# Nanobody substitutions against a Jiella RelE/ParE family toxin

The target is a type II toxin-antitoxin system RelE/ParE family toxin from Jiella.

Target sequence: MKRIVWETKALREFDEALSYLAARNEQAALALEKRISDAIALLARNSIGRPTRSAGVRQKLVLRTSYCVHYRIVGSDLVVLDVRHQRRKDPVEGS

Starting nanobody, numbered sequentially along the chain: DVQLVESGGGLVQPGGSLRLSCAASESSKFFFMMAWYRQGPGEQRELVAVIRNEGITYYADSVKGRFTISRDNAKNMVYLLMSNLRPEDTAVYYCNRLGKEPWGQGTQVTVSS

Here is the predicted structure of the unmutated complex.
């Protein structure tokens, strides 16, 4: 399937999130790591995330977490651009 | 904070092998992603390999198939097994958490006949 390539920013953001959670609950941090990693692996197989407003950028809300992955497909590569915690938001954006 | 100490470098002939070690000062519970970097003469540090807690790894193209990153959480150790070494692998090797300060002293690897 597609090769998973991480931007350095995305790796750093993911590591920071895991380290913050691990300081409070190591098992929860291990579970988060697995859920995000599994979601990215599935995207590399199927590429089924939602489009975003930025051309070529796709997103995937990782189930049972508060995290969203932004990525781009470049040839045979799935490029992970961002791993971000979704903050509680004001009312949903109008469509 | 975690203090990281690199060791295992040395002089080796082309085609040889070395295993670098990285010792952490605290338990492994904060070591979700660990990396090896290297810096050749007059070069900037470059990322060589990354290991995540679940054993998922990344390698720079220049070292794929020759280097293996591994970890032993019980011993708070991260390793870099380097095989089939080439002169262009000559560098100071650093263990680090994805570019976070401070950097250790590193361990020198020299590949020369």
């Amino acid at each position: 399937m597609k090769r998973i390539v991480w931007e350095t920013k995305a790796l750093r953001e993911f590591d920071e999130a895991l380290s913050y959670l691990a300081a409070r609950n190591e098992q929860a941090a291990l579970a988060l790591e697995k859920r995000i990693s599994d979601a990215i692996a599935l995207l590399a197989r199927n590429s089924i995330g939602r489009p975003t407003r930025s051309a070529g950028v796709r997103q995937k809300l990782v189930l049972r977490t508060s995290y969203c992955v932004h990525y781009r497909i470049v040839g045979s590569d799935l490029v992970v651009l961002d791993v971000r915690h979704q903050r509680r938001k004001d009312p949903v954006e109008g469509s | 904070d975690v203090q990281l100490v690199e060791s295992g470098g040395g002089l080796v002939q082309p085609g040889g092998s070395l295993r670098l070690s990285c010792a952490a000062s605290e338990s492994s519970k904060f070591f979700f992603m660990m990396a090896w970097y290297r810096q050749g003469p007059g070069e900037q540090r470059e990322l060589v390999a990354v290991i995540r807690n679940e054993g998922i790894t990344y390698y720079a193209d220049s070292v794929k198939g020759r280097f293996t990153i591994s970890r032993d959480n019980a011993k708070n150790m991260v390793y870099l097994l380097m095989s089939n070494l080439r002169p262009e692998d000559t560098a100071v090797y650093y263990c680090n958490r994805l570019g976070k300060e401070p950097w250790g002293q590193g361990t020198q690897v020299t590949v020369s006949s």

All structures and binding effects described here are computed, and none has been measured.

## E54->T

Problem: With the starting nanobody as the parent, what does E54->T in CDR2 do?

Solution: Computed binding goes down. The parent's E54 packs against the target's E33, and the variant has no reliable pose. Removing one of two neighboring negative charges might seem helpful, but the short, branched threonine may fit this spot less well.

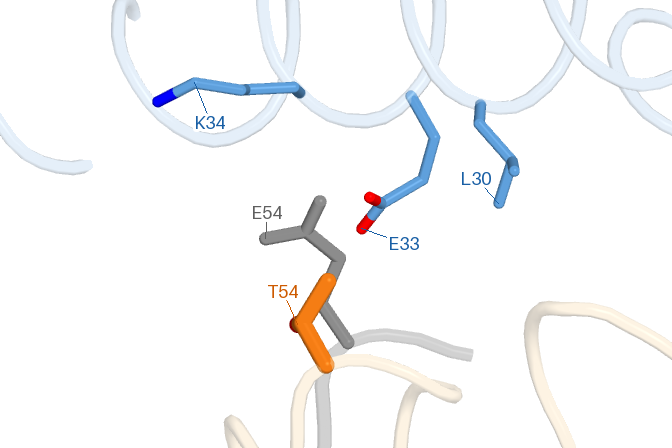
E54->T beside the target's L30, E33 and K34, with the old side chain in gray, the new one in orange and target residues in blue. Only one of the repeated predictions is pictured each time, with dashes for its possible hydrogen bonds; the description keeps to bonds found in a majority of the models.

## M33->L

Problem: How does M33->L in CDR1 fare?

Solution: Predicted affinity falls. M33 rests against the target's F14 and D15, whereas the leucine variant cannot be placed with confidence. Both residues are hydrophobic, so shape is the likely issue: methionine's flexible, unbranched chain can settle where a forked one may not.

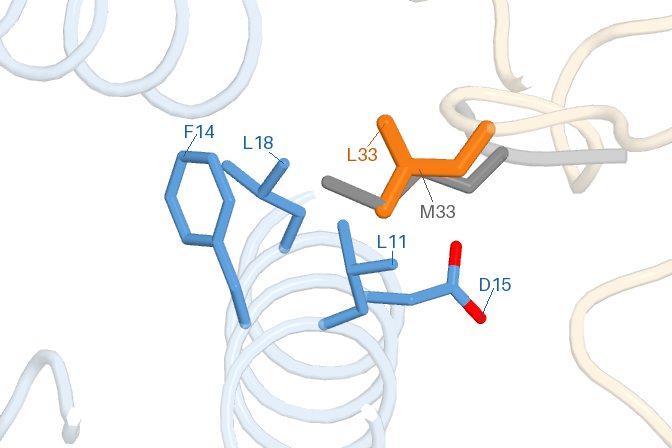
M33->L with the target's L11, F14, D15 and L18.

## R97->Y

Problem: What is the effect of R97->Y in CDR3?

Solution: The substitution is predicted to destabilize the complex. R97 forms a salt bridge with the target's D15 and a hydrogen bond to its S19. Tyrosine can donate a hydrogen bond but has no positive charge, which may explain why no dependable pose emerges.

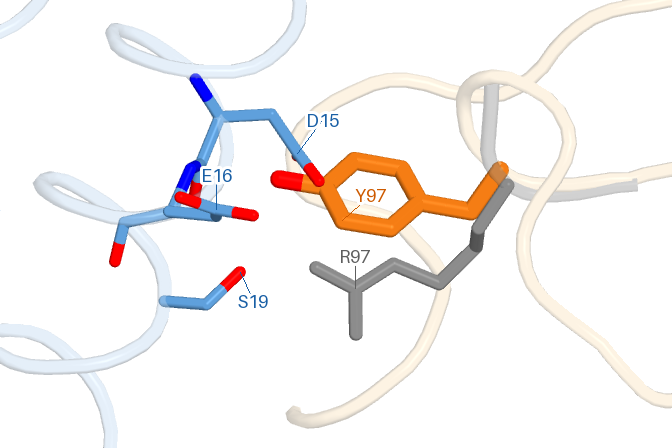
R97->Y laid onto the parent's pose, with the target's D15, E16 and S19.

## E54->K

Problem: What happens with the charge reversal E54->K in CDR2?

Solution: The variant comes out behind in the prediction. Lysine could in principle pair with the target's E33, which E54 lies against, yet the modelled binding mode is uncertain. Neutral and positive replacements both lose ground, so simple charge repulsion does not explain this position.

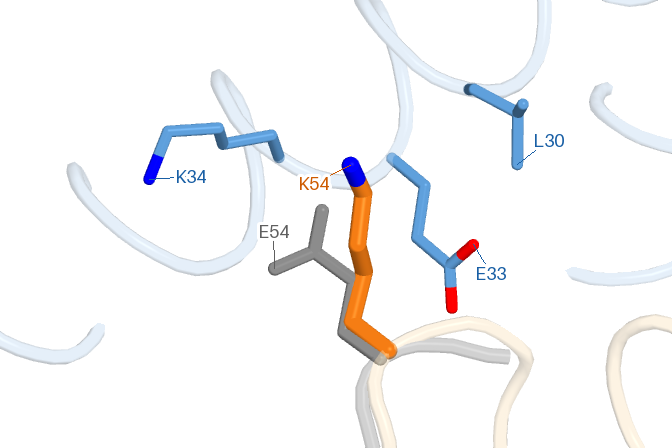
E54->K overlaid on the parent's pose, near the target's L30, E33 and K34.

## F32->I

Problem: How does the complex respond to F32->I in CDR1?

Solution: Computed binding drops. F32 spreads across the target's L18, A22, A29, L30 and E33, a mostly nonpolar helical patch. Isoleucine stays hydrophobic but probably cannot cover it as a flat ring does, and the variant finds no clear placement.

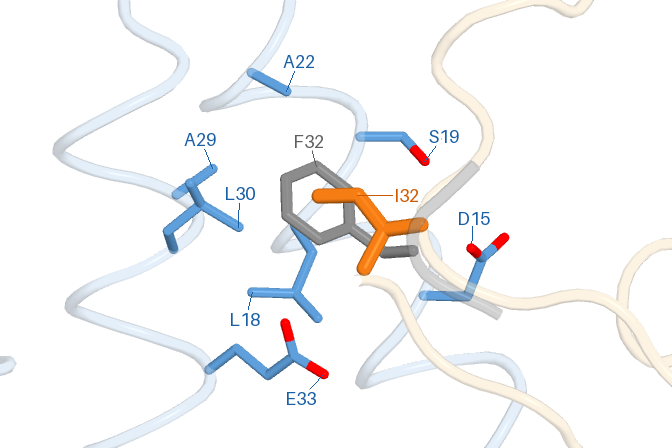
F32->I among the target's L18, A22, A29, L30 and E33.

## F30->G

Problem: What follows from F30->G in CDR1?

Solution: Predicted affinity declines. F30 lies on the target's A22 and A23, whose small side chains let a ring approach the helix closely. Glycine removes that ring and may loosen the loop, consistent with the lack of a trustworthy pose.

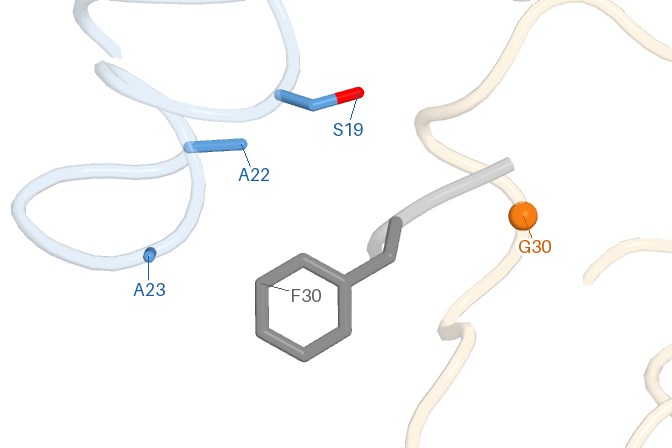
F30->G laid onto the parent's pose, with the target's S19, A22 and A23.

## N53->S

Problem: What does N53->S in CDR2 do to this parent?

Solution: It comes out behind in the prediction. N53 only grazes the target's L30 and E33, yet the serine variant has no well-defined pose. Such light contacts do not explain the result.

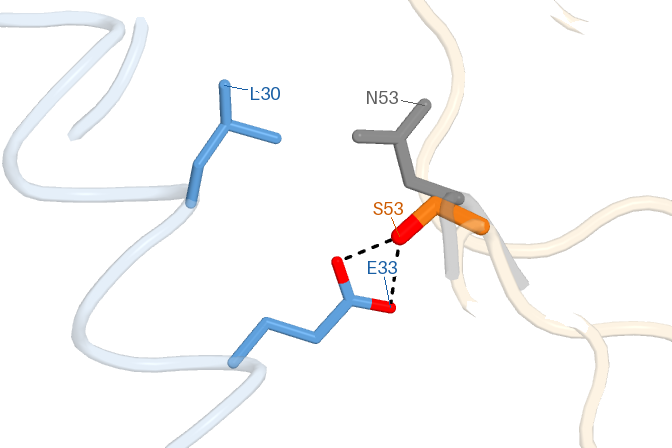
N53->S next to the target's L30 and E33.

## R97->D

Problem: How does the charge reversal R97->D in CDR3 fare?

Solution: Computed binding goes down, and the variant's position is unresolved. Aspartate puts a short, negative side chain where arginine reached the target's D15 and S19. As with tyrosine, losing the salt bridge is a likely cause, perhaps compounded here by repulsion from D15.

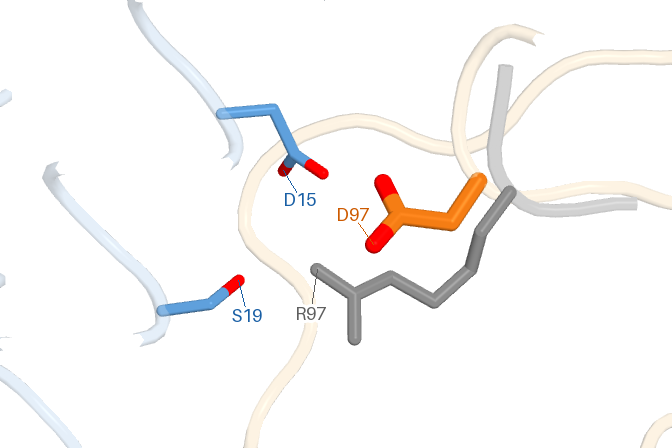
R97->D with the target's D15 and S19.

## L98->A

Problem: What is the effect of L98->A in CDR3?

Solution: This is predicted to destabilize the complex. L98 packs against the target's L11 and D15, and alanine's methyl group is probably too short to do the same. The variant yields no convincing pose.

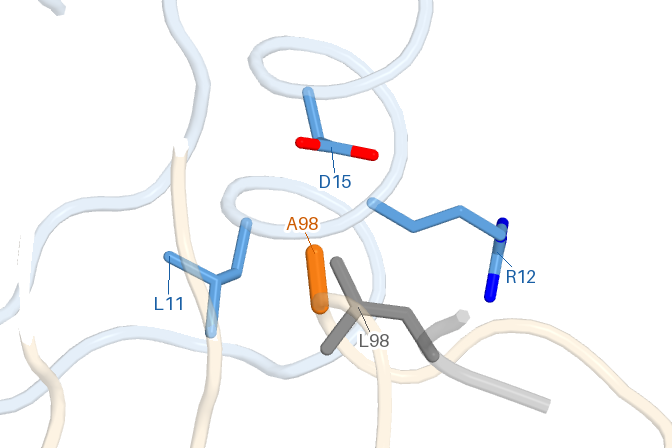
L98->A with the target's L11, R12 and D15.

## F30->S

Problem: What happens with F30->S in CDR1?

Solution: Predicted affinity falls, with no secure placement on the target. Serine is less flexible than glycine but likewise offers little to cover the target's A22 and A23. Together, the two variants suggest that this parent depends on the ring's nonpolar bulk.

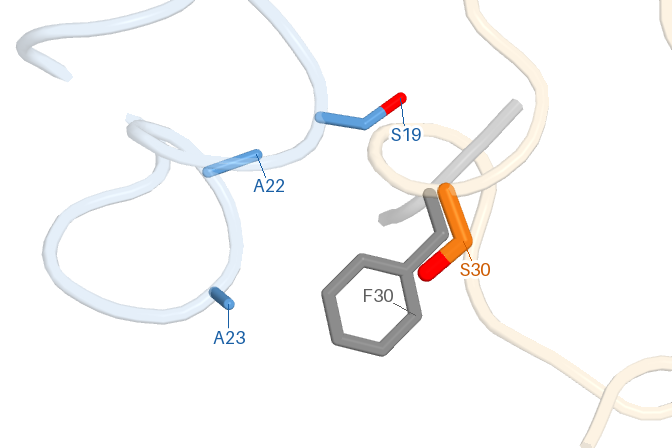
F30->S overlaid on the parent's pose, beside the target's S19, A22 and A23.

## F32->Y

Problem: How does the complex respond to F32->Y in CDR1?

Solution: Computed binding decreases, and the pose is uncertain. Tyrosine keeps the ring but brings a hydroxyl to the patch around the target's L18, A29 and L30, where it may lack room or a partner. Taken with isoleucine, this suggests that both shape and nonpolar character matter here.

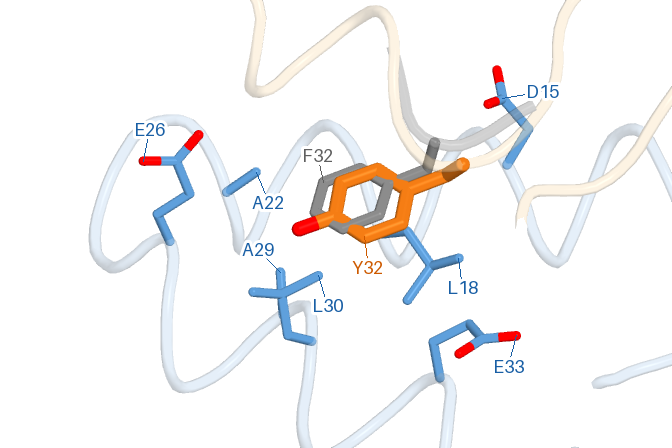
F32->Y among the target's L18, A22, A29, L30 and E33.

## K29->A

Problem: What does K29->A in CDR1 do?

Solution: The variant comes out behind in the prediction and cannot be positioned reliably. K29 merely brushes the target's A22 and E26. A loose attraction to E26 may be lost, but the contacts are too faint to settle the cause.

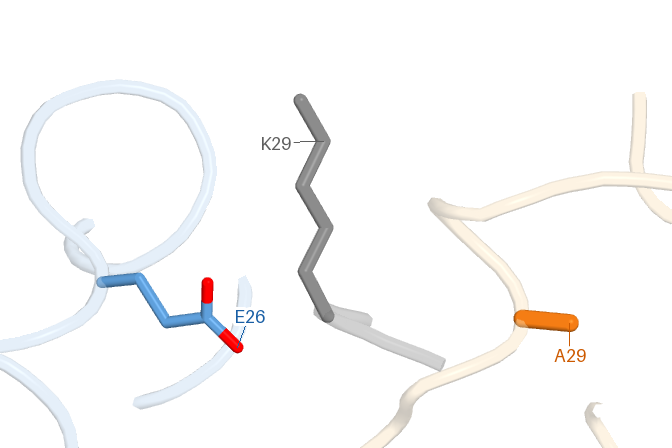
K29->A laid onto the parent's pose, near the target's E26.

## I56->F

Problem: What follows from I56->F in CDR2?

Solution: Predicted affinity rises sharply. I56 has no consistent contact with the target, while F56 packs against its W6, L11, F14 and E33. The larger ring appears to reach a hydrophobic, partly aromatic patch where strand meets helix.

The pose also shifts. The nanobody's F31 now sits on the target's A22 and A23, and its R52 meets the target's L18. Meanwhile, the nanobody's F32 leaves the target's L18, A22 and A29. The gain may therefore reflect the whole rearrangement as well as the new ring. This variant becomes the parent.

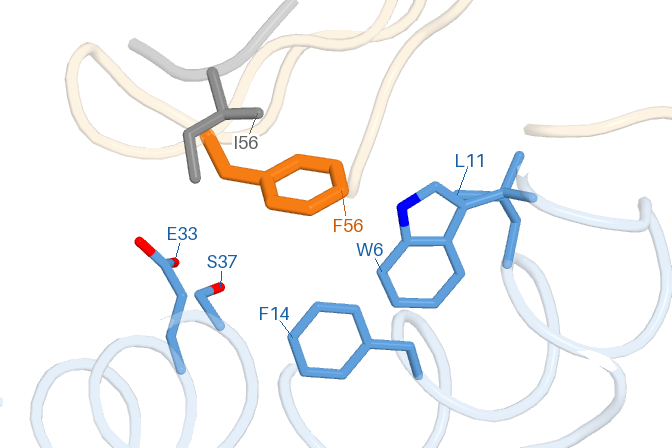
I56->F with the target's W6, L11, F14, E33 and S37.

## K100->P

Problem: How does K100->P in CDR3 fare?

Solution: Computed binding goes down steeply, leaving no reliable pose. K100 forms a salt bridge with the target's D15 in the starting design but has no persistent contact in this parent, so direct contacts do not explain the loss. Proline restricts the backbone and might distort the loop carrying the nanobody's R97 and L98.

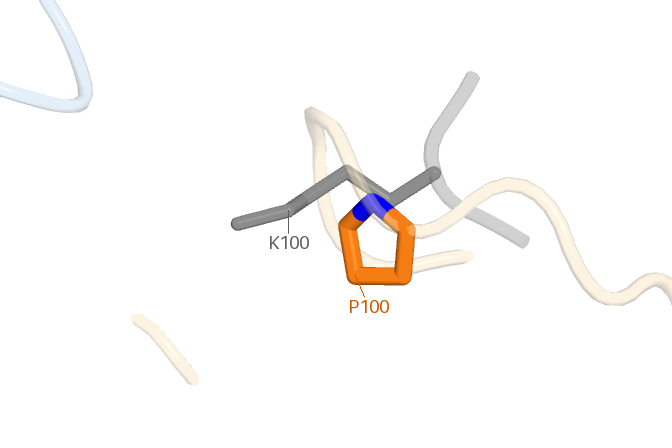
K100->P laid onto the parent's pose, with no target residue close enough to be drawn.

## M33->L with F56 present

Problem: What does M33->L in CDR1 do to the current parent?

Solution: It is predicted to destabilize the complex greatly. M33 still packs on the target's F14 and D15, and here its backbone also hydrogen bonds to D15. Leucine again gives no dependable pose. It keeps the same backbone groups, so a poor side-chain fit is the likelier cause in both parents.

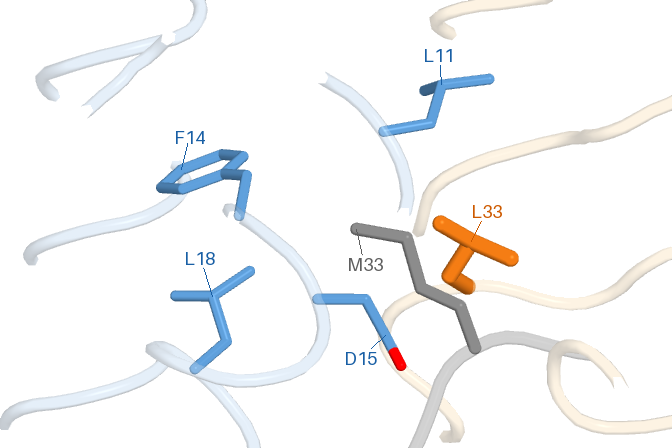
M33->L beside the target's L11, F14, D15 and L18.

## F32->K

Problem: What is the effect of F32->K in CDR1?

Solution: Predicted affinity falls. In this parent, F32 only skims the target's D15 and S19. K32 does pack against S19, but the nanobody's neighboring F31 loses its contact with the target's A23. As with the other replacements here, phenylalanine is preferred, in this pose perhaps because it helps position the loop.

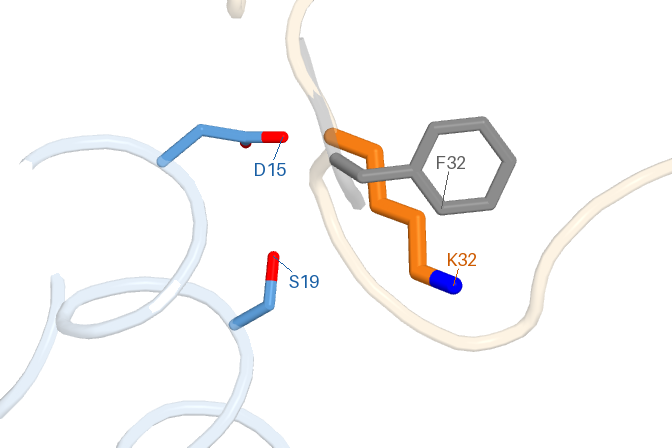
F32->K with the target's D15 and S19.

## N53->S with F56 present

Problem: What does N53->S in CDR2 do to the current parent?

Solution: Computed binding goes up. N53 now hydrogen bonds to the target's E33, and S53 keeps that bond. The contacts alone do not explain the gain, though a compact hydroxyl may suit the shifted pose better than an amide. The same substitution comes out behind in the starting design, so its value depends on context. This variant, carrying F56 and S53, becomes the parent.

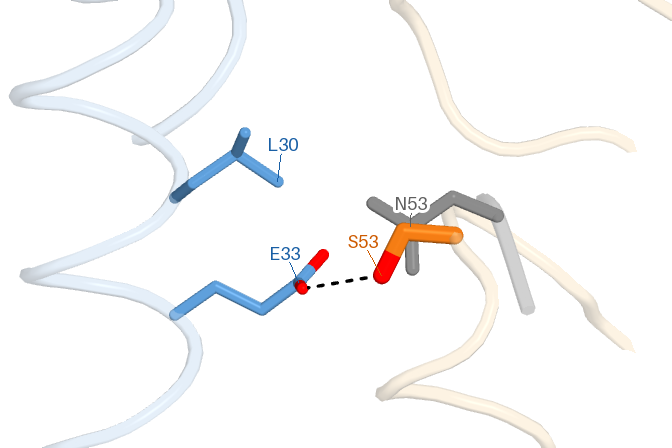
N53->S beside the target's L30 and E33.

## R97->W

Problem: How does the complex respond to R97->W in CDR3?

Solution: The variant comes out far behind in the prediction, without a credible pose. R97 still bridges to the target's D15 and hydrogen bonds to its S19. Tryptophan, like tyrosine and aspartate, lacks a positive charge, which points to that pairing as important in both poses.

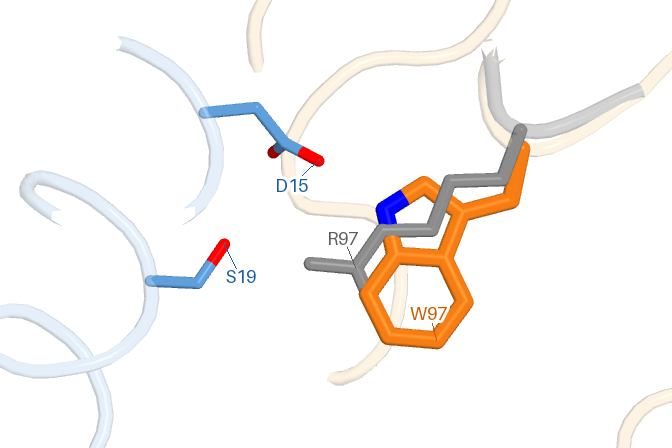
R97->W overlaid on the parent's pose, with the target's D15 and S19.

## F31->Q

Problem: What happens with F31->Q in CDR1?

Solution: Predicted affinity falls a long way. F31 covers the target's S19, A22 and A23, whereas Q31 makes only glancing contact with its L30. The salt bridge between the nanobody's R52 and the target's E26 also disappears. A polar amide seems a poor match for the alanine patch, and the disturbance apparently spreads to CDR2.

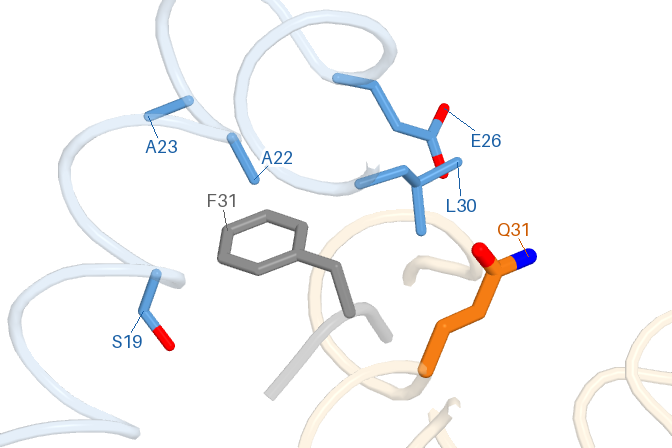
F31->Q with the target's S19, A22, A23, E26 and L30.

## The resulting design

The best design carries I56->F and N53->S. It comes out far ahead of the starting nanobody in the prediction, and its interface is modelled with confidence.

Final sequence: DVQLVESGGGLVQPGGSLRLSCAASESSKFFFMMAWYRQGPGEQRELVAVIRSEGFTYYADSVKGRFTISRDNAKNMVYLLMSNLRPEDTAVYYCNRLGKEPWGQGTQVTVSS

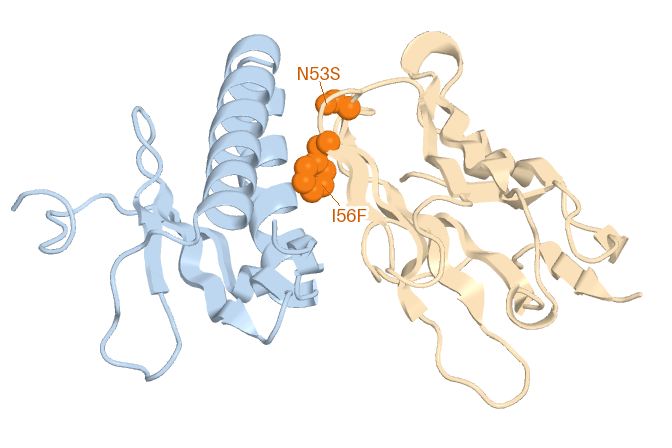
The whole final complex, with the target in pale blue, the nanobody in pale orange and the side chains that differ from the start as orange spheres.

## What this target wants from a binder

The predictions favor aromatic rings on separate nonpolar patches. The nanobody's F56 reaches the target's W6, L11 and F14, while its F31 covers the target's S19, A22 and A23. Near the target's L11 and F14, they favor a flexible methionine at nanobody position 33 and leucine over alanine at 98. In the final design, L98 also packs on the target's R12 and hydrogen bonds to it through the backbone.

The target's acidic residues call for positive charges and hydrogen bond donors. The nanobody's R97 pairs with the target's D15 and bonds to its S19, and the nanobody's S53 offers a small hydroxyl to the target's E33, an advantage seen with F56 in place.

Other modelled contacts are not tested by substitution. The nanobody's R52 packs on the target's L18 and forms salt bridges with its E26 and E33. Along the target's strand, the nanobody's Y58 packs on V5 and W6 and bonds to the W6 backbone, while the nanobody's D61 pairs with the target's R3.

On the nanobody, the predictions argue against aromatic or acidic replacements for R97, leucine at 33, glutamine at 31, proline at 100, and isoleucine, tyrosine or lysine at 32. Shrinking K29 or F30, or changing E54 to threonine or lysine, is disfavored in the starting pose. As N53->S shows, such preferences are worth checking again once the pose moves.